Engineer: What is the target?

Analyst: An acyl carrier protein from Pseudomonas, or possibly one domain of it. The site is largely helical, with adjoining loop residues.

Engineer: The binder is a nanobody, numbered sequentially, as is the target.

Target: MNLAPNFPEDLAMQQLLQLLHEEIGLPEHKTLRLETAINLDLDCDGAEANQLMEALEQGFAVDLNDYDAYRYFQPPVFDVFLKNRAKGRGDKLPLTIGMLYLAIKAQRWDTQTLENL

Starting binder: QVQLVESGGGLVQAGGSLRLSCAASGSISNIAQMGWYRQAPGKQRELVAAIARLGLENYADSVKGRFTISRDNAKNTVYLQMNSLKPGDTAVYYCNLRRTIKGEFYDYWGQGTQVTVSS

Folding the sequences together gives this model.
């Protein structure tokens, strides 16, 4: 895989990239950027994302209490009452490699901070 | 259940060194992090240093460059090398083991070991 030049070279990024490879797979022919969105650019679905986020918590001890998967993915279970709300929200927000890295460095997911990078 | 056995605390002069160790035993699956917190009289317990399952280390700003955490995975033991000790490092030091299950942290604590740094 190819990485844009601005990727951090520390252990956290190295281990994050390995985790992404293991849990969702990374393209061999695509250049990855910190702005690459796993949900929009890499076709990570909600089930893969749940596995990835659980692995992130287990491997890096990141506090995911503020993480809300519905901002980035369809809910894993459709509720008829909630169906129209999800449908009316438009496009899902990008969940980027840079956001994952910064959450690891901060040891905590902070939605407001991460979405306003 | 998880048991944490701490050792290495004591009295030391300012500028001196101590090495803490903490061995974990029992039901130690799903460990996300091991580390050390400290609590001085009248203060809240604060993070000193932690090492995550994959090896990433985190330190409080007040100890960076002076303290080093390390882990022996074969023995499920974490160490804290404390150098250049200051009177402000005086506290009870607690070993912490953190498990994560479905987005929730479960913390286990040792009984604590006193570190006293005299001027």
């Amino acid at each position: 895989m190819n990485l844009a030049p601005n990727f951090p070279e520390d252990l956290a990024m190295q281990q994050l990239l390995q985790l992404l490879h293991e849990e969702i797979g990374l393209p061999e022919h695509k250049t990855l950027r910190l702005e690459t969105a796993i949900n929009l650019d890499l076709d990570c679905d909600g089930a893969e994302a749940n596995q990835l986020m659980e692995a992130l918590e287990q491997g890096f001890a990141v506090d995911l209490n503020d993480y809300d998967a519905y901002r980035y993915f369809q809910p894993p279970v459709f509720d008829v009452f909630l169906k129209n709300r999800a449908k009316g929200r438009g496009d899902k927000l990008p969940l980027t490699i840079g956001m994952l890295y910064l959450a690891i460095k901060a040891q905590r997911w902070d939605t407001q901070t991460l979405e306003n990078l | 259940q998880v048991q944490l056995v701490e050792s290495g605390g004591g009295l030391v002069q300012a500028g001196g060194s101590l090495r803490l160790s903490c061995a974990a035993s029992g039901s130690i699956s799903n460990i996300a992090q091991m580390g050390w917190y400290r609590q001085a009289p009248g203060k809240q317990r604060e993070l000193v240093a932690a090492i995550a399952r994959l090896g990433l280390e985190n330190y409080a700003d007040s100890v960076k460059g002076r303290f080093t955490i390390s882990r022996d995975n074969a023995k499920n033991t974490v160490y804290l090398q404390m150098n250049s000790l200051k009177p402000g490092d005086t506290a009870v030091y607690y070993c912490n083991l953190r498990r994560t299950i479905k987005g929730e942290f479960y913390d286990y604590w040792g009984q604590g070991t006193q570190v006293t740094v005299s001027s």

Analyst: Its three CDR loops gather around target residues Glu57 to Asp63. All structures and outcomes here are a model's predictions, plausible but not verified by experiment.

Engineer: The first round is p.Ala52Val, in CDR2, where alanine rests on target Phe60. Is the variant predicted to lose affinity?

Analyst: No, it gains predicted affinity and becomes the baseline. Valine keeps that contact and probably fills the space better. Binder Gln33 adds a hydrogen bond to target Gln107, and binder Leu56 reaches target Leu11.

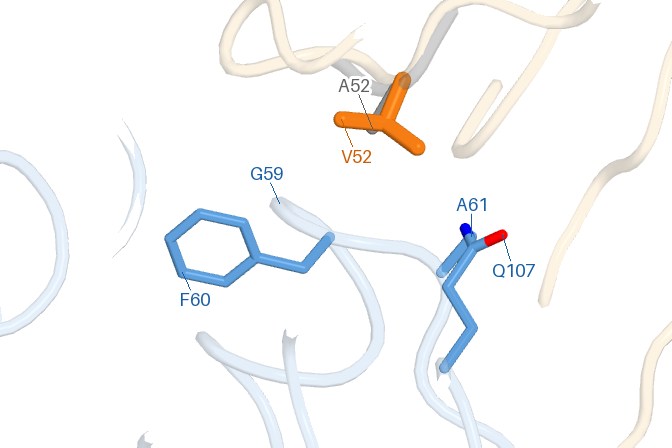
Mutation p.Ala52Val by target Phe60 and Gln107, with the old side chain gray, the new one orange and target residues blue. The close-ups each come from a single predicted structure, whose polar contacts are dashed; the text counts only contacts that most of the models share.

Engineer: Does p.Val52Gly, at that same Phe60 contact, cost us anything in predicted binding?

Analyst: Yes, a great deal, and no reliable complex emerges. Glycine presumably leaves a gap and loosens the loop.

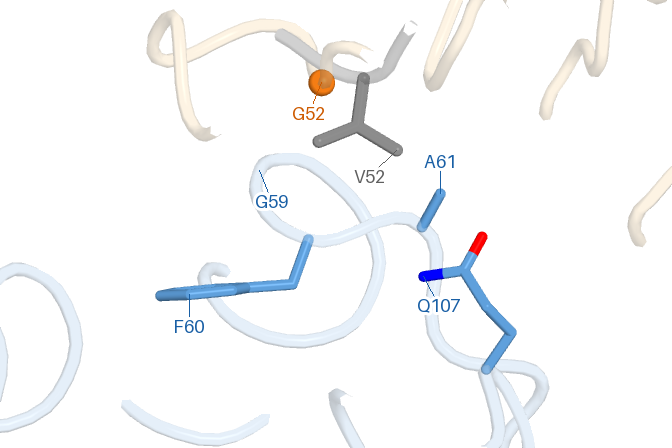
Mutation p.Val52Gly by target Phe60 and Ala61.

Engineer: In CDR3, Gly103 grazes target Glu57 and Asn65. Is p.Gly103Glu modelled to bind worse than the baseline?

Analyst: Yes, it is worse. Glutamate only brushes Glu57, and binder Leu56 loses target Leu11. The loop may need glycine's flexibility, and neighboring acids are unlikely to help.

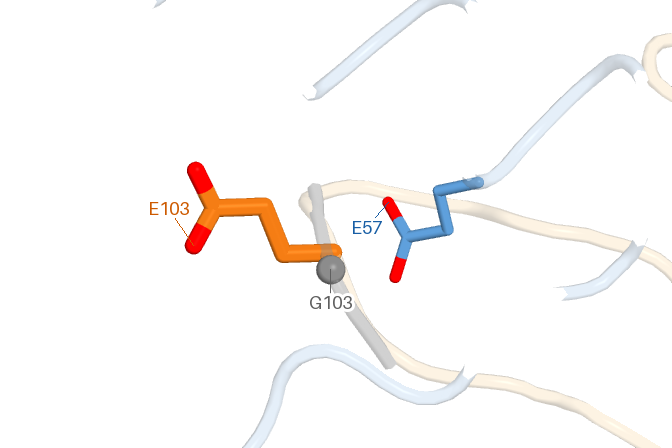
Mutation p.Gly103Glu by target Glu57.

Engineer: Thr100, also in CDR3, hydrogen-bonds to target Glu57 and lies against it and Gln58. Is predicted binding better after p.Thr100Ser, or not?

Analyst: Better, yes, so serine is carried forward. It keeps the hydrogen bond and the Gln58 contact. Shedding a methyl may let the loops settle closer, since binder Ala32, Val52 and Phe105 gain packing on target Gln58, Gly59 and Glu57, respectively.

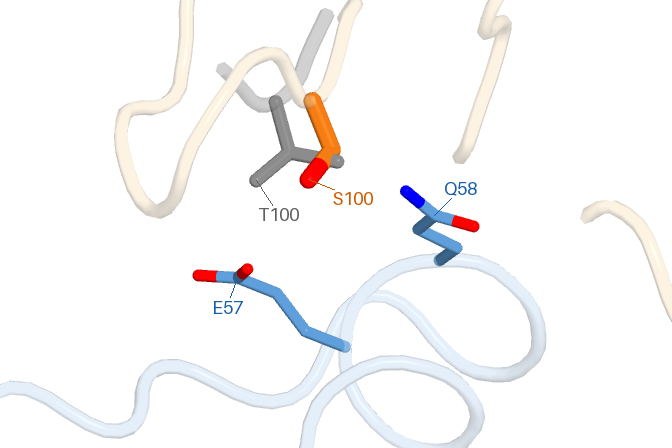
Mutation p.Thr100Ser by target Glu57 and Gln58.

Engineer: CDR2's Leu54 covers target Gly59 and Phe60, while its backbone hydrogen-bonds to Gln15 and Gly59. Should p.Leu54Asn let the binder engage more strongly?

Analyst: No, far less strongly in the prediction, with no dependable pose. Asparagine is probably too short and polar to cover that surface.

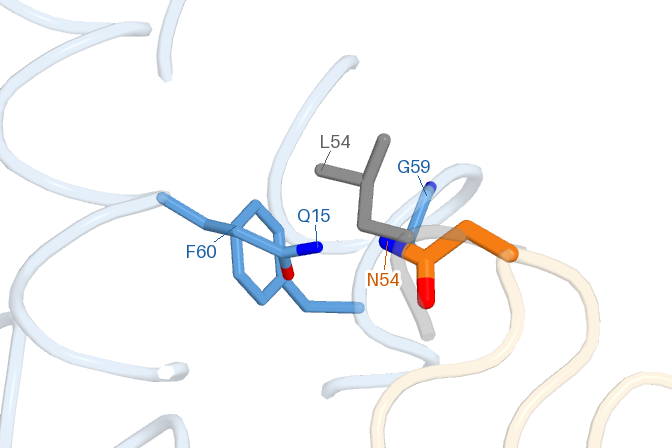
Mutation p.Leu54Asn by target Gln15, Gly59 and Phe60.

Engineer: Asn58 in CDR2 hydrogen-bonds to target Gln107. Is the modelled binder improved by p.Asn58Asp?

Analyst: It appears not; predicted binding worsens sharply. Aspartate finds no stable partner, and binder Ser100 trades packing on target Gln58 for a backbone hydrogen bond. A negative charge may be unwelcome here, facing an acidic target.

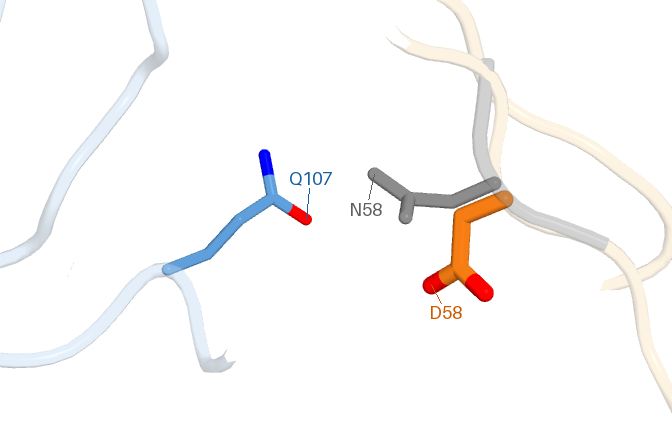
Mutation p.Asn58Asp by target Gln107.

Engineer: Val52 now touches target Gly59 and Phe60. Does p.Val52Pro lose predicted affinity?

Analyst: Yes, heavily, and the model cannot place the binder with confidence. Proline is nonpolar too, but its ring may distort the CDR2 backbone.

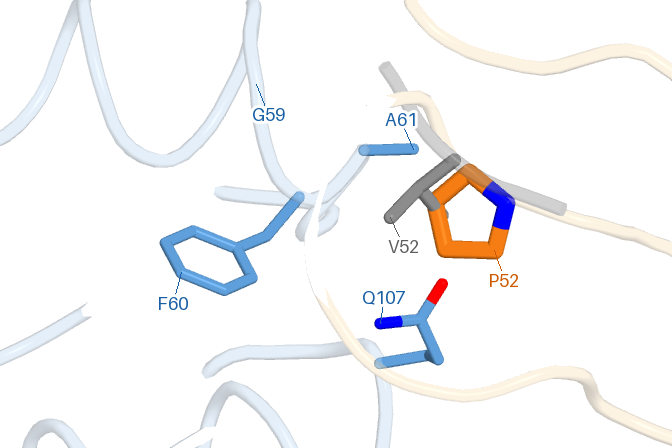
Mutation p.Val52Pro by target Gly59 and Phe60.

Engineer: CDR1's Ala32 sits against target Gln58 and Ala61. Does p.Ala32Tyr cost us any computed binding?

Analyst: Yes, much is lost, along with any convincing pose. The space likely cannot hold an aromatic ring.

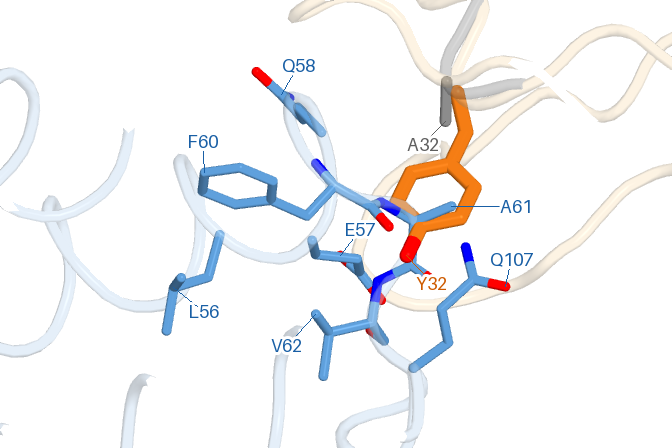
Mutation p.Ala32Tyr, overlaid on the earlier pose, by target Glu57, Gln58 and Ala61.

Engineer: Arg53 in CDR2 lies along target Gln58 and Gly59, hydrogen-bonding to the Gln58 backbone. Is p.Arg53Met predicted to be worse than the baseline?

Analyst: Yes, it is worse. Methionine keeps the packing but loses the hydrogen bond, and binder Ser100 slips off Gln58. New backbone hydrogen bonds involving binder Asn30 and Ile31 with Gln58 don't compensate, suggesting arginine's charged tip matters.

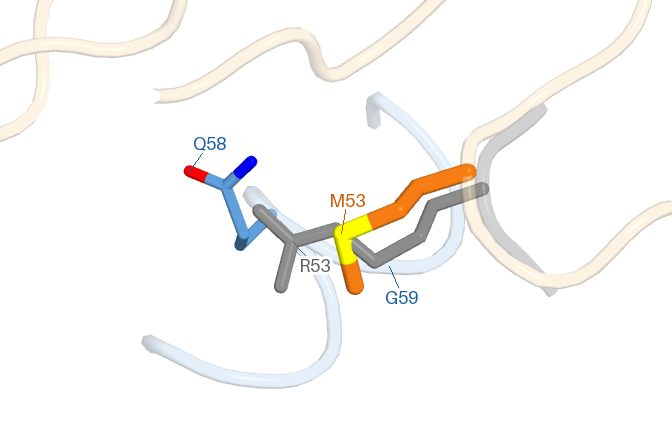
Mutation p.Arg53Met by target Gln58 and Gly59.

Engineer: This round pairs p.Leu56Asn with p.Gly103Lys. The CDR2 leucine contacts target Ala12 and Phe60, and the glycine skims target Glu57. Is predicted binding better, or not?

Analyst: Not. It's much worse. Asparagine touches target Leu11, Ala12 and Phe60, while lysine hardly meets Glu57. A polar group on that greasy patch may be costly, but either mutation could be responsible.

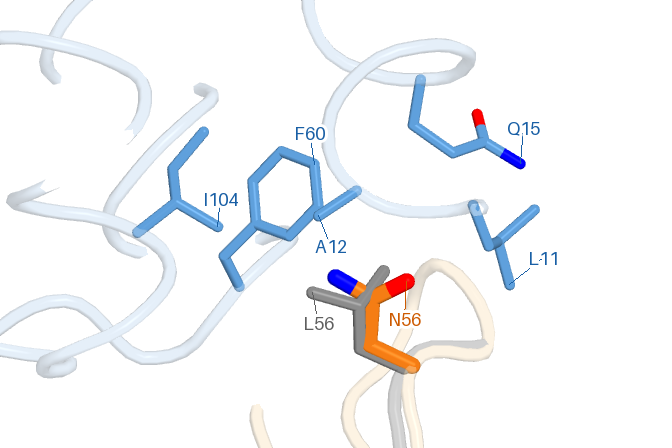
Mutation p.Leu56Asn by target Leu11, Ala12 and Phe60.

Engineer: Should p.Leu56Gln alone, at the same Ala12 and Phe60 patch, strengthen engagement?

Analyst: No, it is predicted to weaken it. Glutamine keeps both contacts and even hydrogen-bonds to the Ala12 backbone. That apparently doesn't repay the cost of burying an amide.

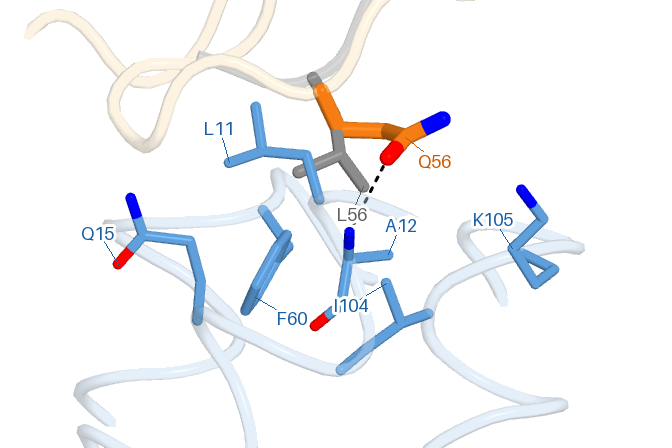
Mutation p.Leu56Gln by target Ala12 and Phe60.

Engineer: CDR3's Phe105 spans target Glu57, Ala61, Val62 and Asp63. Is the binder improved by p.Phe105Asp?

Analyst: It appears not; predicted binding falls steeply, and the pose becomes uncertain. Aspartate gives up the broad ring and would put a negative charge between two acids.

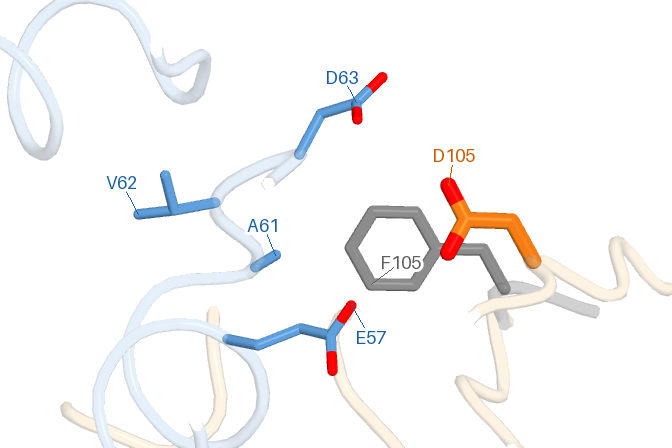
Mutation p.Phe105Asp, overlaid on the earlier pose, by target Glu57, Ala61, Val62 and Asp63.

Engineer: Now p.Ala32Arg with p.Ser100Met. Alanine touches target Gln58 and Ala61; serine touches Gln58 and hydrogen-bonds to Glu57. Does the variant lose predicted affinity?

Analyst: Yes, by a wide margin, with no trustworthy complex. Both side chains may crowd the site, and methionine lacks serine's hydroxyl, but their effects can't be separated.

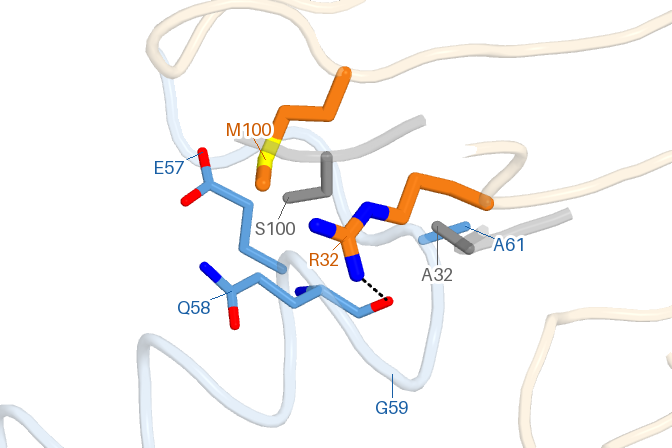
Mutations p.Ala32Arg and p.Ser100Met by target Glu57, Gln58 and Ala61.

Engineer: Take p.Leu54Asp with p.Phe105Leu. The leucine covers target Gly59 and Phe60, and the ring lies across Glu57 and Ala61 to Asp63. Does the pair cost us predicted binding?

Analyst: Yes, severely, and the binder has no settled placement. Aspartate may repeat asparagine's problem at position 54, so leucine at 105 can't be judged separately.

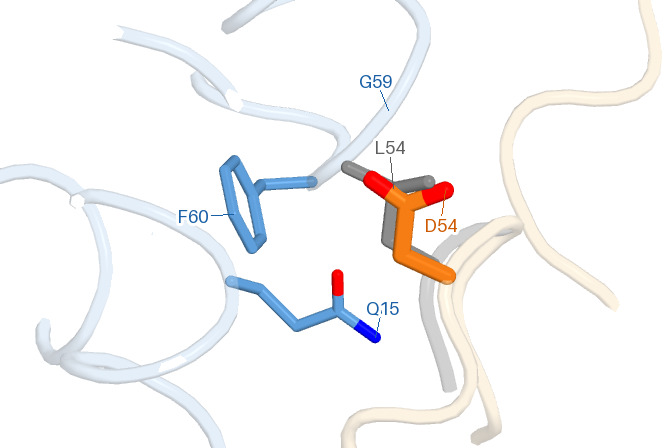
Mutation p.Leu54Asp, overlaid on the earlier pose, by target Gln15, Gly59 and Phe60.

Engineer: At that same leucine over target Gly59 and Phe60, is p.Leu54Phe modelled to bind worse than the baseline?

Analyst: No, it is about equivalent, and leucine stays. The ring preserves the packing and the backbone hydrogen bonds to target Gln15 and Gly59. There seems to be room for bulk, but no reward for bulk alone.

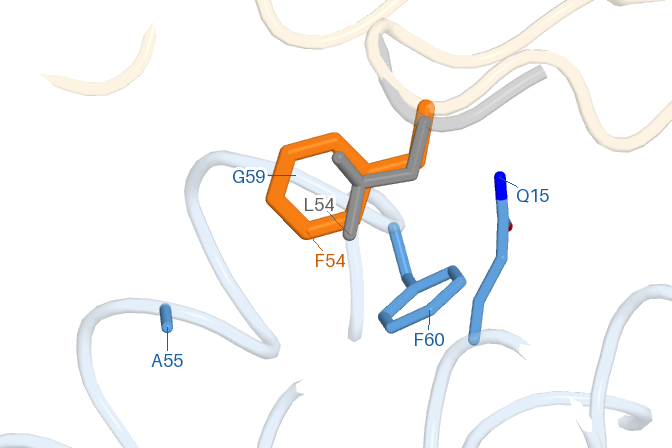
Mutation p.Leu54Phe by target Gln15, Gly59 and Phe60.

Engineer: Next, p.Ala32Val with p.Arg99Glu. Alanine meets target Gln58 and Ala61, while the CDR3 arginine has no consistent target contact. Is predicted binding better, or not?

Analyst: Better, yes, and both enter the baseline. Valine keeps alanine's contacts, and glutamate stays clear of the target. Binder Asn30, Arg53 and Ser100 gain hydrogen bonds to target Gln58, though Ser100 stops packing there. Binder Gln33 loses its contact with target Ala61, and binder Asn58 its bond to Gln107. Valine may fit more snugly, but neither mutation can claim the credit alone.

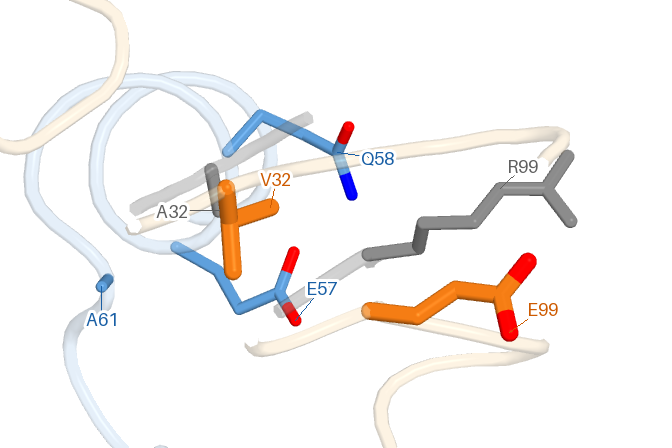
Mutations p.Ala32Val and p.Arg99Glu, shown with target Glu57, Gln58 and Ala61.

Engineer: Leu54 still covers target Gly59 and Phe60, with backbone bonds to Gln15 and Gly59. Should p.Leu54Arg let the binder engage more strongly?

Analyst: Yes, more strongly in the prediction, and it is kept. Arginine retains that packing and hydrogen-bonds to both residues, adds packing on target Gln15 and Leu19, and forms a salt bridge with target Glu22. Binder Val52 loses target Gly59. Arginine's long stem probably stands in for leucine while its tip reaches the acid.

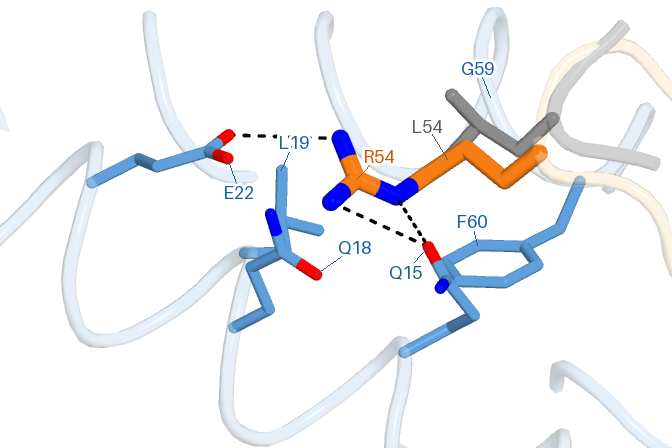
Mutation p.Leu54Arg by target Gln15, Leu19, Glu22 and Phe60.

Engineer: Which design is best overall?

Analyst: That one, carrying p.Ala32Val, p.Ala52Val, p.Leu54Arg, p.Arg99Glu and p.Thr100Ser. It is predicted to bind far better than the starting design, with a confidently modelled interface.

Final binder: QVQLVESGGGLVQAGGSLRLSCAASGSISNIVQMGWYRQAPGKQRELVAAIVRRGLENYADSVKGRFTISRDNAKNTVYLQMNSLKPGDTAVYYCNLRESIKGEFYDYWGQGTQVTVSS

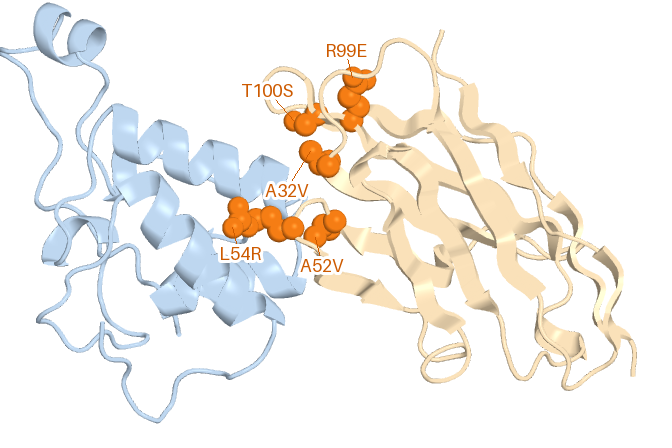
The whole final complex, with the target pale blue, the binder pale orange and the side chains changed from the start as orange spheres.

Engineer: So what does this target want from a binder?

Analyst: The predictions favor nonpolar cover around target Phe60, from binder Val52, Leu56 and a substantial side chain at 54, ideally an arginine reaching target Glu22. Around target Glu57 to Asp63, they favor a compact residue at binder position 32, arginine's hydrogen bonding at 53, a small hydroxyl at 100 and the phenylalanine ring at 105.

They disfavor glycine or proline at binder position 52, a large ring at 32, short polar residues at 54, amides at 56, and acids at 58, 103 or 105. An added hydrogen bond need not help if it replaces good nonpolar packing.